# A nanobody against a bacterial cupin

The target is a quercetin dioxygenase-like cupin family protein from bacteria.

Target sequence: MPDVATALANVPDHEIEQTSWGRLVWMVSGRLGNSTTMTVGRCYIEPGQHNPRHYHPNCDEVLHVLRGTIEHSFDDDSVRMSAGDTISIPQGVFHNARNVGPDTAVFVISFSSADRQVVGED

Starting nanobody binder, numbered sequentially along the chain: QVQLQESGGGLVQAGGSLRLSCAASGTTSDINMMGWYRQAPGKERELVAGITSRGSTNYADSVKSRFTISRDNAKNTVYLQMNSLKPEDTAVYYCAAVTRGLLGKQYWGQGTQVTVSS

The predicted pose of the binder on its target:
Amino acid sequence: MPDVATALANVPDHEIEQTSWGRLVWMVSGRLGNSTTMTVGRCYIEPGQHNPRHYHPNCDEVLHVLRGTIEHSFDDDSVRMSAGDTISIPQGVFHNARNVGPDTAVFVISFSSADRQVVGED
Amino acid sequence: QVQLQESGGGLVQAGGSLRLSCAASGTTSDINMMGWYRQAPGKERELVAGITSRGSTNYADSVKSRFTISRDNAKNTVYLQMNSLKPEDTAVYYCAAVTRGLLGKQYWGQGTQVTVSS
């Protein structure tokens, strides 16, 4: 059986992707070697910022808000989300999050592929 | 820039098989995902199958168990083995590639016609 210490995704070993609007912190993925089926990360969006609209050609996404308030687009629609809210984003749906609150928005993102792909709108 | 060239399309009777190939050229080191989409007349283009450079695959529900995607990373070529073909599989099949990065760019081939007759 795997040892719990090797199963734990240690913070110093997380992969951080810095962006102009915040950051992505990858905790579980195929690239990290700790899953063959899933990707899990945290997304941080600074006040007044947003990530670009995009879709995932190879996986579904589940997004759960830990802190803050976002306006989340979903194709031609959108929804306001705050801490405790969850959205399921099917493969192929254009989406993004805009932080409409005064503090950094933080949410967990999970994907049904260990090697998620991203296609930008433009 | 990435260029994609499909081959292997054609006319086949229902129950038959075809194997599509797609070779990538250009800046192929940027490619992460390759795959196949299809578009029947009057319908939206839909993903059929995809495979990443690490070998992770995904399939549309309508083709699971009948179609198999595979990839030769050394040749930058993706294959779609299509078995037990049905008339509803008739479509133009497009090769696609997605590049690495925070926002990947998607490239398309010109398409190859697959026609399944009863």
């Amino acid at each position: 059986m795997p040892d719990v210490a090797t199963a734990l995704a240690n913070v110093p070993d997380h992969e951080i992707e810095q962006t102009s609007w915040g950051r992505l912190v990858w905790m579980v993925s195929g690239r990290l070697g700790n899953s063959t089926t899933m990707t899990v990360g945290r997304c941080y969006i600074e006040p007044g910022q947003h990530n670009p609209r995009h879709y995932h050609p190879n996986c579904d996404e589940v997004l759960h808000v830990l802190r803050g308030t976002i306006e989340h687009s979903f194709d031609d629609d959108s929804v306001r989300m705050s801490a405790g809210d969850t959205i399921s984003i099917p493969q192929g749906v254009f989406h993004n999050a805009r932080n409409v609150g005064p503090d950094t928005a933080v949410f967990v993102i999970s994907f049904s592929s260990a090697d998620r792909q991203v296609v930008g709108e433009d | 820039q990435v260029q994609l060239q499909e081959s292997g399309g054609g006319l086949v009777q229902a129950g038959g098989s075809l194997r599509l190939s797609c070779a990538a050229s250009g800046t192929t080191s940027d490619i992460n995902m390759m795959g196949w989409y299809r578009q029947a007349p009057g319908k939206e283009r839909e993903l059929v199958a995809g495979i990443t450079s690490r070998g992770s695959t995904n399939y549309a529900d309508s083709v699971k168990s009948r179609f198999t995607i595979s990839r030769d990373n050394a040749k930058n070529t993706v294959y779609l083995q299509m078995n037990s073909l049905k008339p509803e599989d008739t479509a133009v099949y497009y090769c696609a590639a997605v590049t690495r990065g925070l926002l990947g760019k998607q490239y398309w081939g010109q398409g190859t016609q697959v026609t399944v007759s009863s």

All structures and binding changes described here are computed predictions, not measurements.

## 1. p.Gln106Met

Binder Gln106, in the CDR3 loop, hydrogen-bonds to target Tyr55 and rests against target Val119. Following p.Gln106Met, the predicted complex is far less stable, so the starting design remains the parent sequence. The mutant has no reliable placement on the target. Methionine cannot reproduce the amide's hydrogen bond, which may matter in this sequence context.

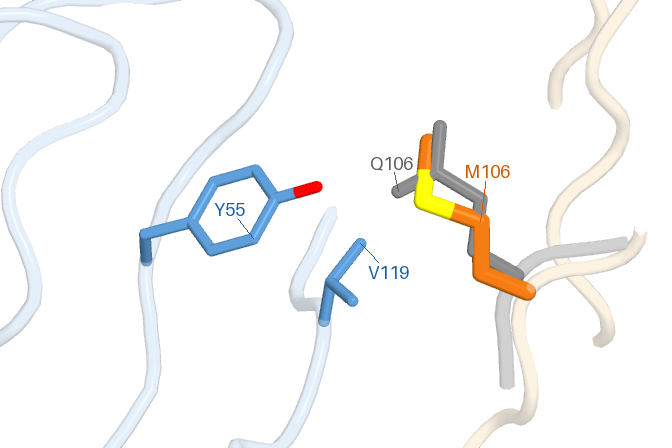
Mutation p.Gln106Met overlaid on the parent pose, with the old side chain gray, the new one orange, and target Tyr55 and Val119 blue. These views use one predicted model apiece and draw its polar contacts as dashes; the text counts only contacts that most of the models share.

## 2. p.Leu103Asp

Binder Leu103, in CDR3, lies against target Pro52 and Gly120. Probably, p.Leu103Asp leaves the nanobody binding far less tightly, as modelled, and it is discarded. No dependable pose emerges. A carboxylate would likely shed water here without gaining a compensating partner.

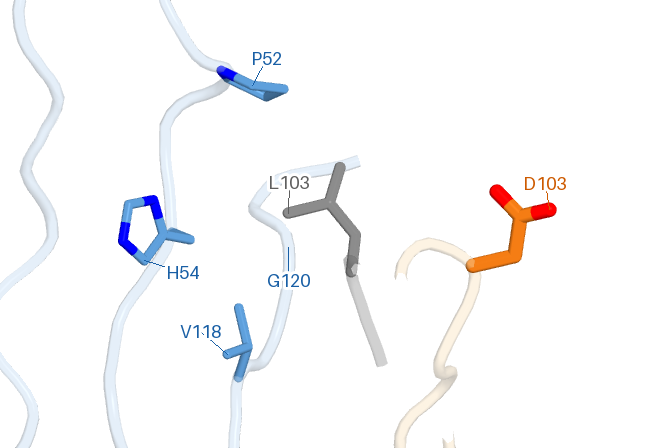
Mutation p.Leu103Asp overlaid on the parent pose, near target Pro52, His54, Val118 and Gly120.

## 3. p.Leu103Gly

This mutation removes the binder side chain that meets target Pro52 and Gly120. Predicted affinity, with the parent sequence as reference, decreases sharply, and leucine stays. The binding geometry is uncertain. Since glycine adds no charge, lost nonpolar contact or greater loop flexibility is the likely cost.

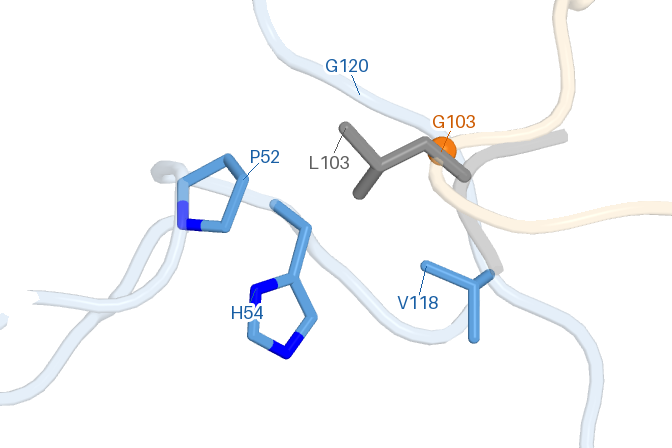
Mutation p.Leu103Gly beside target Pro52, His54, Val118 and Gly120.

## 4. p.Gly104Ile

Binder Gly104, in CDR3, forms backbone-to-backbone hydrogen bonds with target Val118 and Gly120. Provided p.Gly104Ile is present, the binder's hold is expected to loosen greatly, so glycine is kept. The mutant cannot be placed with confidence. This close pairing may need the small size or backbone angles of glycine.

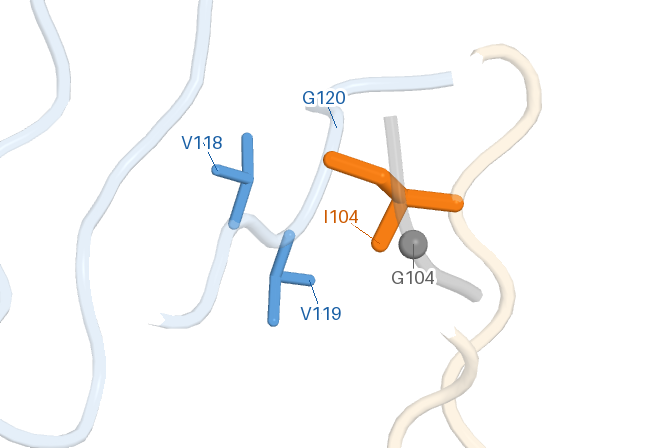
Mutation p.Gly104Ile overlaid on the parent pose, near target Val118, Val119 and Gly120.

## 5. p.Asn32Leu/p.Arg54Lys/p.Ser56Leu

Binder Asn32, in CDR1, contacts and hydrogen-bonds to target Gln117. In CDR2, Arg54 hydrogen-bonds to the backbone of target Gly30, while Ser56 only grazes target Ser113 and Asp115. Following the three mutations, the modelled complex is much less stable, and none is retained. No clear pose results. Lost hydrogen bonding is plausible, but no single mutation can be blamed.

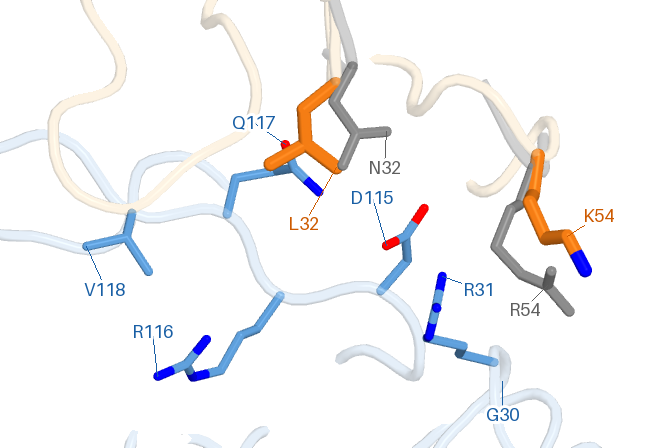
Mutations p.Asn32Leu/p.Arg54Lys overlaid on the parent pose, near target Gly30, Asp115 and Gln117.

## 6. p.Thr52Leu

Binder Thr52, in CDR2, hydrogen-bonds to target Asp115 and fits against it and target Gln117. The prediction is that p.Thr52Leu leaves the nanobody binding far less tightly, so threonine stays. The new contacts are uncertain. Leucine lacks the hydroxyl and adds nonpolar bulk, probably a poor match for these polar neighbours.

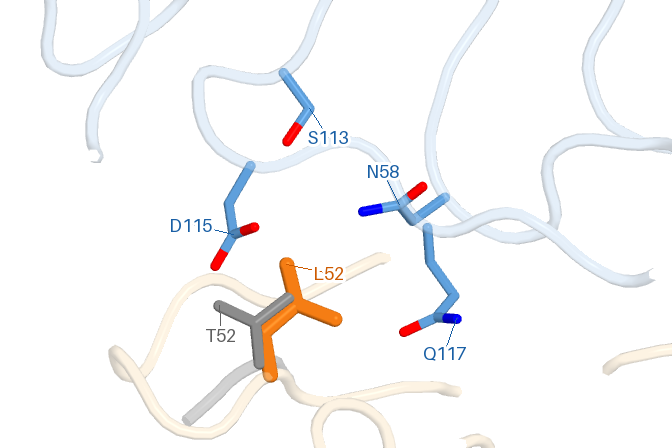
Mutation p.Thr52Leu beside target Asn58, Ser113, Asp115 and Gln117.

## 7. p.Met33Asp/p.Thr52Phe/p.Leu102Met

Binder Met33, in CDR1, touches target Pro57, Asn58 and Gln117. Binder Thr52 hydrogen-bonds to target Asp115, and Leu102, in CDR3, meets target Glu17 and Thr19. Computed affinity following these mutations falls far below that of the parent sequence, which stands. No trustworthy arrangement is found. Losing the Thr52 hydroxyl could contribute, as could the new charge at position 33, but the effects cannot be separated.

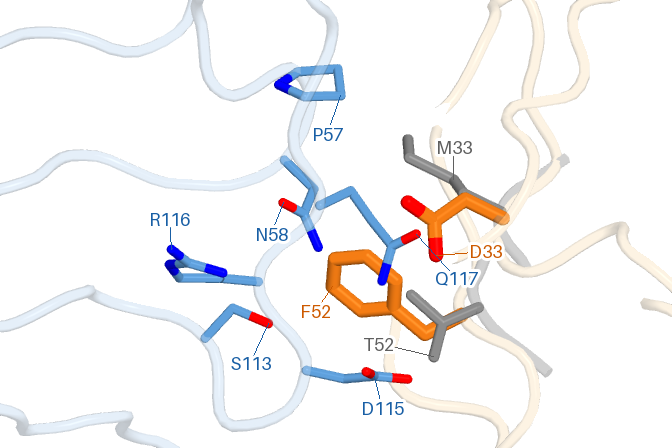
Mutations p.Met33Asp/p.Thr52Phe overlaid on the parent pose, near target Pro57, Asn58, Asp115 and Gln117.

## 8. p.Asn58Tyr

Binder Asn58, in CDR2, leans on the target's own Asn58. With p.Asn58Tyr present, the binder's predicted hold loosens greatly, and the mutation is dropped. The pose is unresolved, although the aromatic ring may simply be too large for this site.

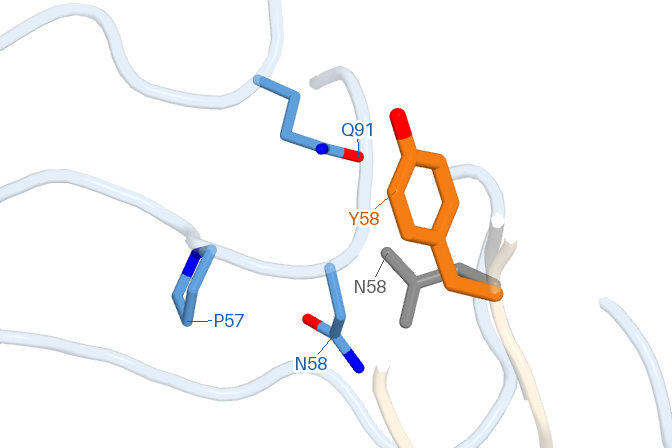
Mutation p.Asn58Tyr overlaid on the parent pose, near target Pro57, Asn58 and Gln91.

## 9. p.Leu102Arg

Binder Leu102 sits against target Glu17 and Thr19. Following p.Leu102Arg, the predicted complex is about equally stable, and the parent sequence is kept. Arginine preserves those contacts, adding a salt bridge to target Glu17 and a hydrogen bond to the backbone of target Gln18. The cost of desolvating and ordering a long charged side chain may cancel these gains.

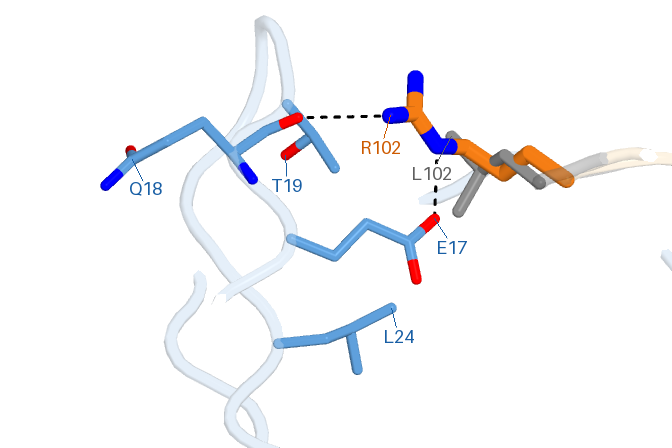
Mutation p.Leu102Arg beside target Glu17, Gln18, Thr19 and Leu24.

## 10. p.Ser53Thr/p.Asn58Thr/p.Gln106Met

Binder Ser53, in CDR2, has no persistent target contact. Binder Asn58 touches target Asn58, and binder Gln106 engages target Tyr55 and Val119. Probably, these mutations leave the nanobody binding more tightly, as modelled, and this mutant becomes the parent sequence.

Binder Thr58 now hydrogen-bonds to the backbone of target Asn58. Binder Met106 still contacts target Val119 without bonding to target Tyr55, and binder Thr53 finds no steady partner. The new hydrogen bond may help, but its contribution is not isolated. Since p.Gln106Met alone is strongly unfavorable, its effect evidently depends on the accompanying residues.

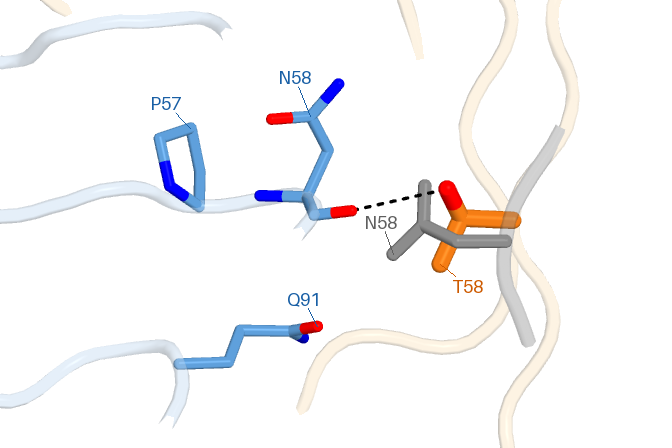
Mutation p.Asn58Thr beside target Pro57, Asn58 and Gln91.

## 11. p.Thr58Arg

Binder Thr58 hydrogen-bonds to the backbone of target Asn58. Predicted affinity following p.Thr58Arg decreases steeply relative to the new parent sequence, so threonine remains. No reliable pose is obtained. Arginine, like tyrosine earlier, may be too large where a short polar side chain fits.

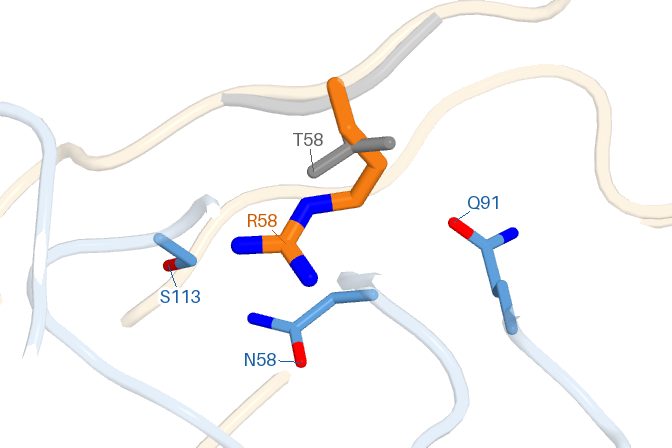
Mutation p.Thr58Arg overlaid on the parent pose, near target Asn58, Gln91 and Ser113.

## 12. p.Leu103Lys

In this parent sequence, binder Leu103 contacts target Pro52, His54 and Gly120. Provided p.Leu103Lys is present, the binder's hold is expected to loosen severely, and the mutant is set aside. Its placement is uncertain. Together with the aspartate result, this suggests that the patch disfavors charge of either sign.

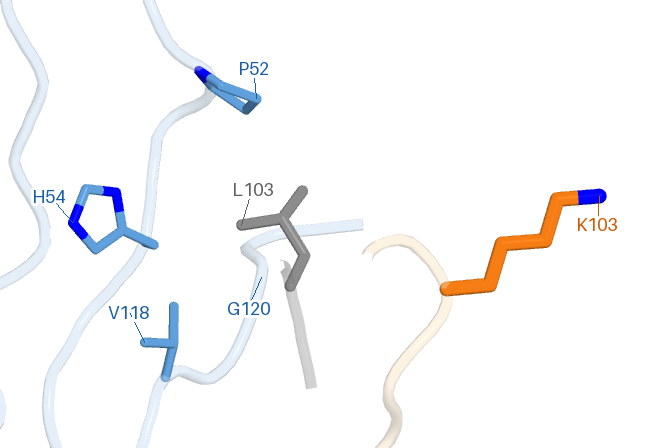
Mutation p.Leu103Lys overlaid on the parent pose, near target Pro52, His54, Val118 and Gly120.

## 13. p.Leu103Ile

The same binder leucine, against target Pro52, His54 and Gly120, is exchanged for its isomer. Following p.Leu103Ile, the modelled complex is more stable, and the mutation joins the parent sequence. Isoleucine retains contact with target Pro52 and His54 but not Gly120. Branching nearer the backbone may improve the fit or steady the loop, although the contacts alone do not explain the gain.

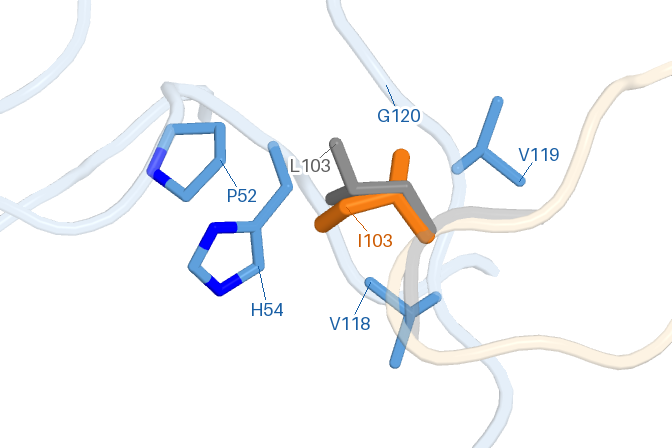
Mutation p.Leu103Ile beside target Pro52, His54, Val118, Val119 and Gly120.

## 14. p.Thr53Ser

Binder Thr53, which has no lasting target contact, reverts to serine. By prediction, p.Thr53Ser leaves the nanobody binding more tightly, and it is carried forward. Serine has no steady partner either, so direct contacts offer no explanation. An effect on the shape of CDR2 is possible.

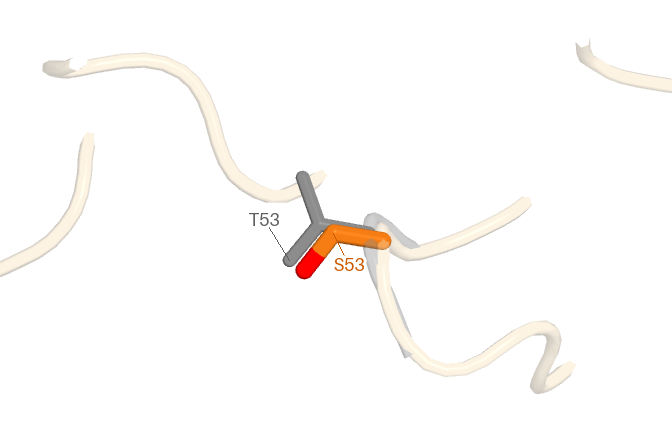
Mutation p.Thr53Ser, with no target residue near enough to be drawn.

## 15. p.Ser56Glu

Binder Ser56 now hydrogen-bonds to target Ser113. Computed affinity following p.Ser56Glu is roughly maintained, and the parent sequence keeps serine. Glutamate contacts and hydrogen-bonds to target Ser113 and also bonds to the backbone of target Ala114 and Asp115. However, binder Thr58 loses its bond to the backbone of target Asn58, so the local gain may be offset.

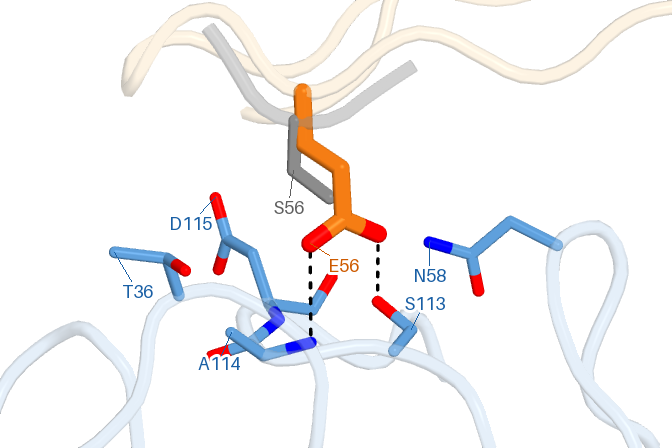
Mutation p.Ser56Glu beside target Asn58, Ser113, Ala114 and Asp115.

## 16. p.Leu102Trp

Binder Leu102 rests on target Glu17 and Thr19. With p.Leu102Trp present, the binder's predicted hold loosens greatly, and leucine is retained. Tryptophan leaves those partners for target Trp21, Leu24, Asn51 and Pro52. Accommodating the large, rigid ring there may strain CDR3.

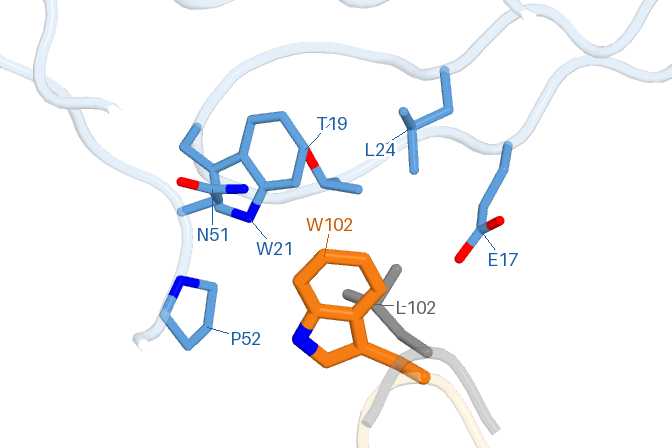
Mutation p.Leu102Trp beside target Glu17, Thr19, Trp21, Leu24, Asn51 and Pro52.

## 17. p.Gly104Ser

Binder Gly104 pairs its backbone with that of target Val118 and Gly120. Following p.Gly104Ser, the predicted complex is far less stable, so glycine stays. The backbone hydrogen bonds persist, leaving the loss unexplained by contacts. As with isoleucine, a side chain may strain a conformation that glycine adopts easily.

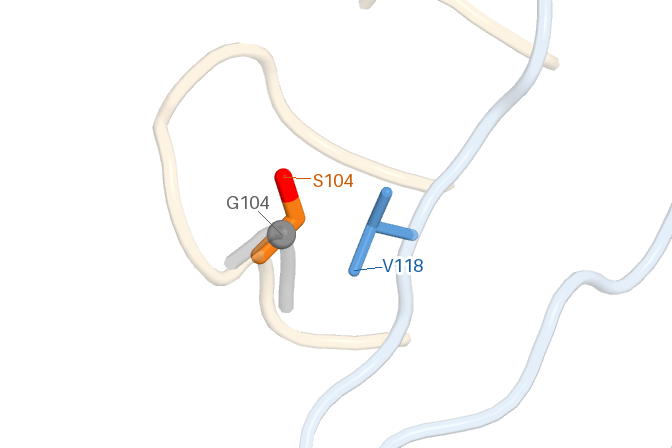
Mutation p.Gly104Ser beside target Val118.

## 18. p.Thr52Tyr

Binder Thr52 touches target Asp115 and Gln117, hydrogen-bonding to the former. Probably, p.Thr52Tyr leaves the nanobody binding much less tightly, as computed, and it is not adopted. No convincing pose appears. Tyrosine carries its hydroxyl much farther from the backbone, so it likely crowds the site without restoring the bond.

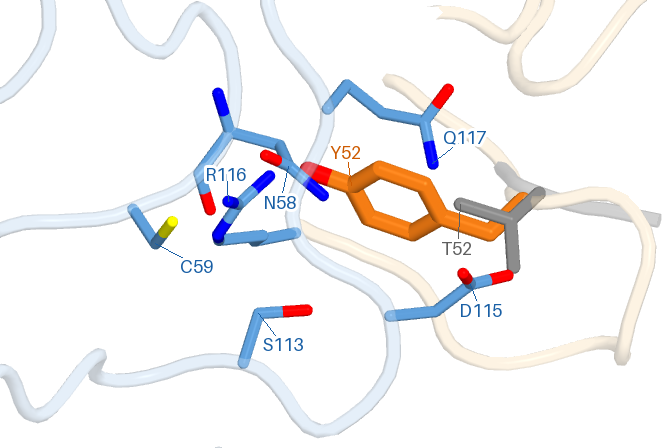
Mutation p.Thr52Tyr overlaid on the parent pose, near target Asn58, Ser113, Asp115 and Gln117.

## 19. p.Leu102Ile

Binder Leu102, against target Glu17 and Thr19, becomes isoleucine. Predicted affinity, with the parent sequence as reference, is approximately maintained, and leucine stays. Isoleucine contacts target Glu17 but no longer Thr19, suggesting that the latter contact contributes little.

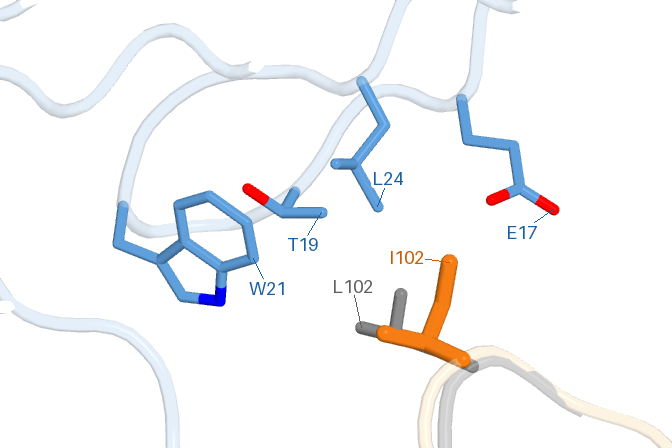
Mutation p.Leu102Ile beside target Glu17, Thr19, Trp21 and Leu24.

## The resulting design

The best design is mutant 14, which differs from the start by p.Asn58Thr/p.Leu103Ile/p.Gln106Met. It has a confidently modelled interface and is predicted to bind far better than the starting nanobody.

Final sequence: QVQLQESGGGLVQAGGSLRLSCAASGTTSDINMMGWYRQAPGKERELVAGITSRGSTTYADSVKSRFTISRDNAKNTVYLQMNSLKPEDTAVYYCAAVTRGLIGKMYWGQGTQVTVSS

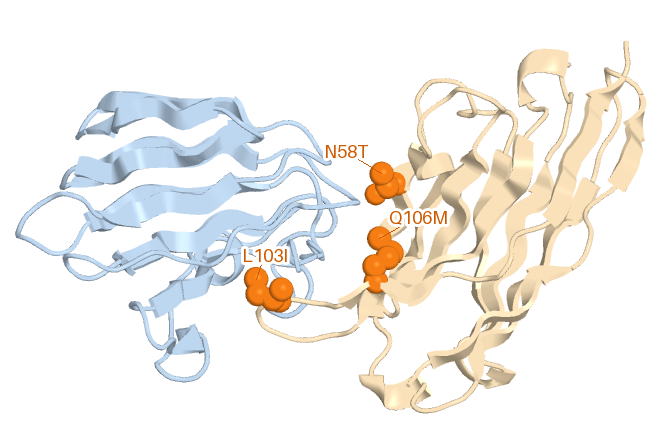
The whole final complex, with the target pale blue, the binder pale orange and side chains that differ from the start as orange spheres.

## What this target wants from a binder

In the binder's CDR3, the predictions favor glycine at 104, pairing with the backbone of target Val118 and Gly120, and a branched aliphatic residue at 103, preferably isoleucine, against target Pro52 and His54. Binder position 102, beside target Glu17, accepts leucine, isoleucine or arginine. Binder Val98 and Met106 cover target Val119, although methionine is unfavorable as a lone change to the starting design.

In CDR2, the predictions favor short hydroxyl-bearing side chains: Thr52 for target Asp115 and Thr58 for the backbone of target Asn58. At binder position 56, serine and glutamate serve about equally beside target Ser113. Binder Asn32 and Met33 contact target Gln117, and binder Arg54 contacts target Gly30 and Asp115, but these positions change only in combinations, so their individual requirements remain open.

The predictions disfavor bulky residues at binder positions 52 and 58, tryptophan at 102, charge or glycine at 103, and even a side chain as small as serine at 104.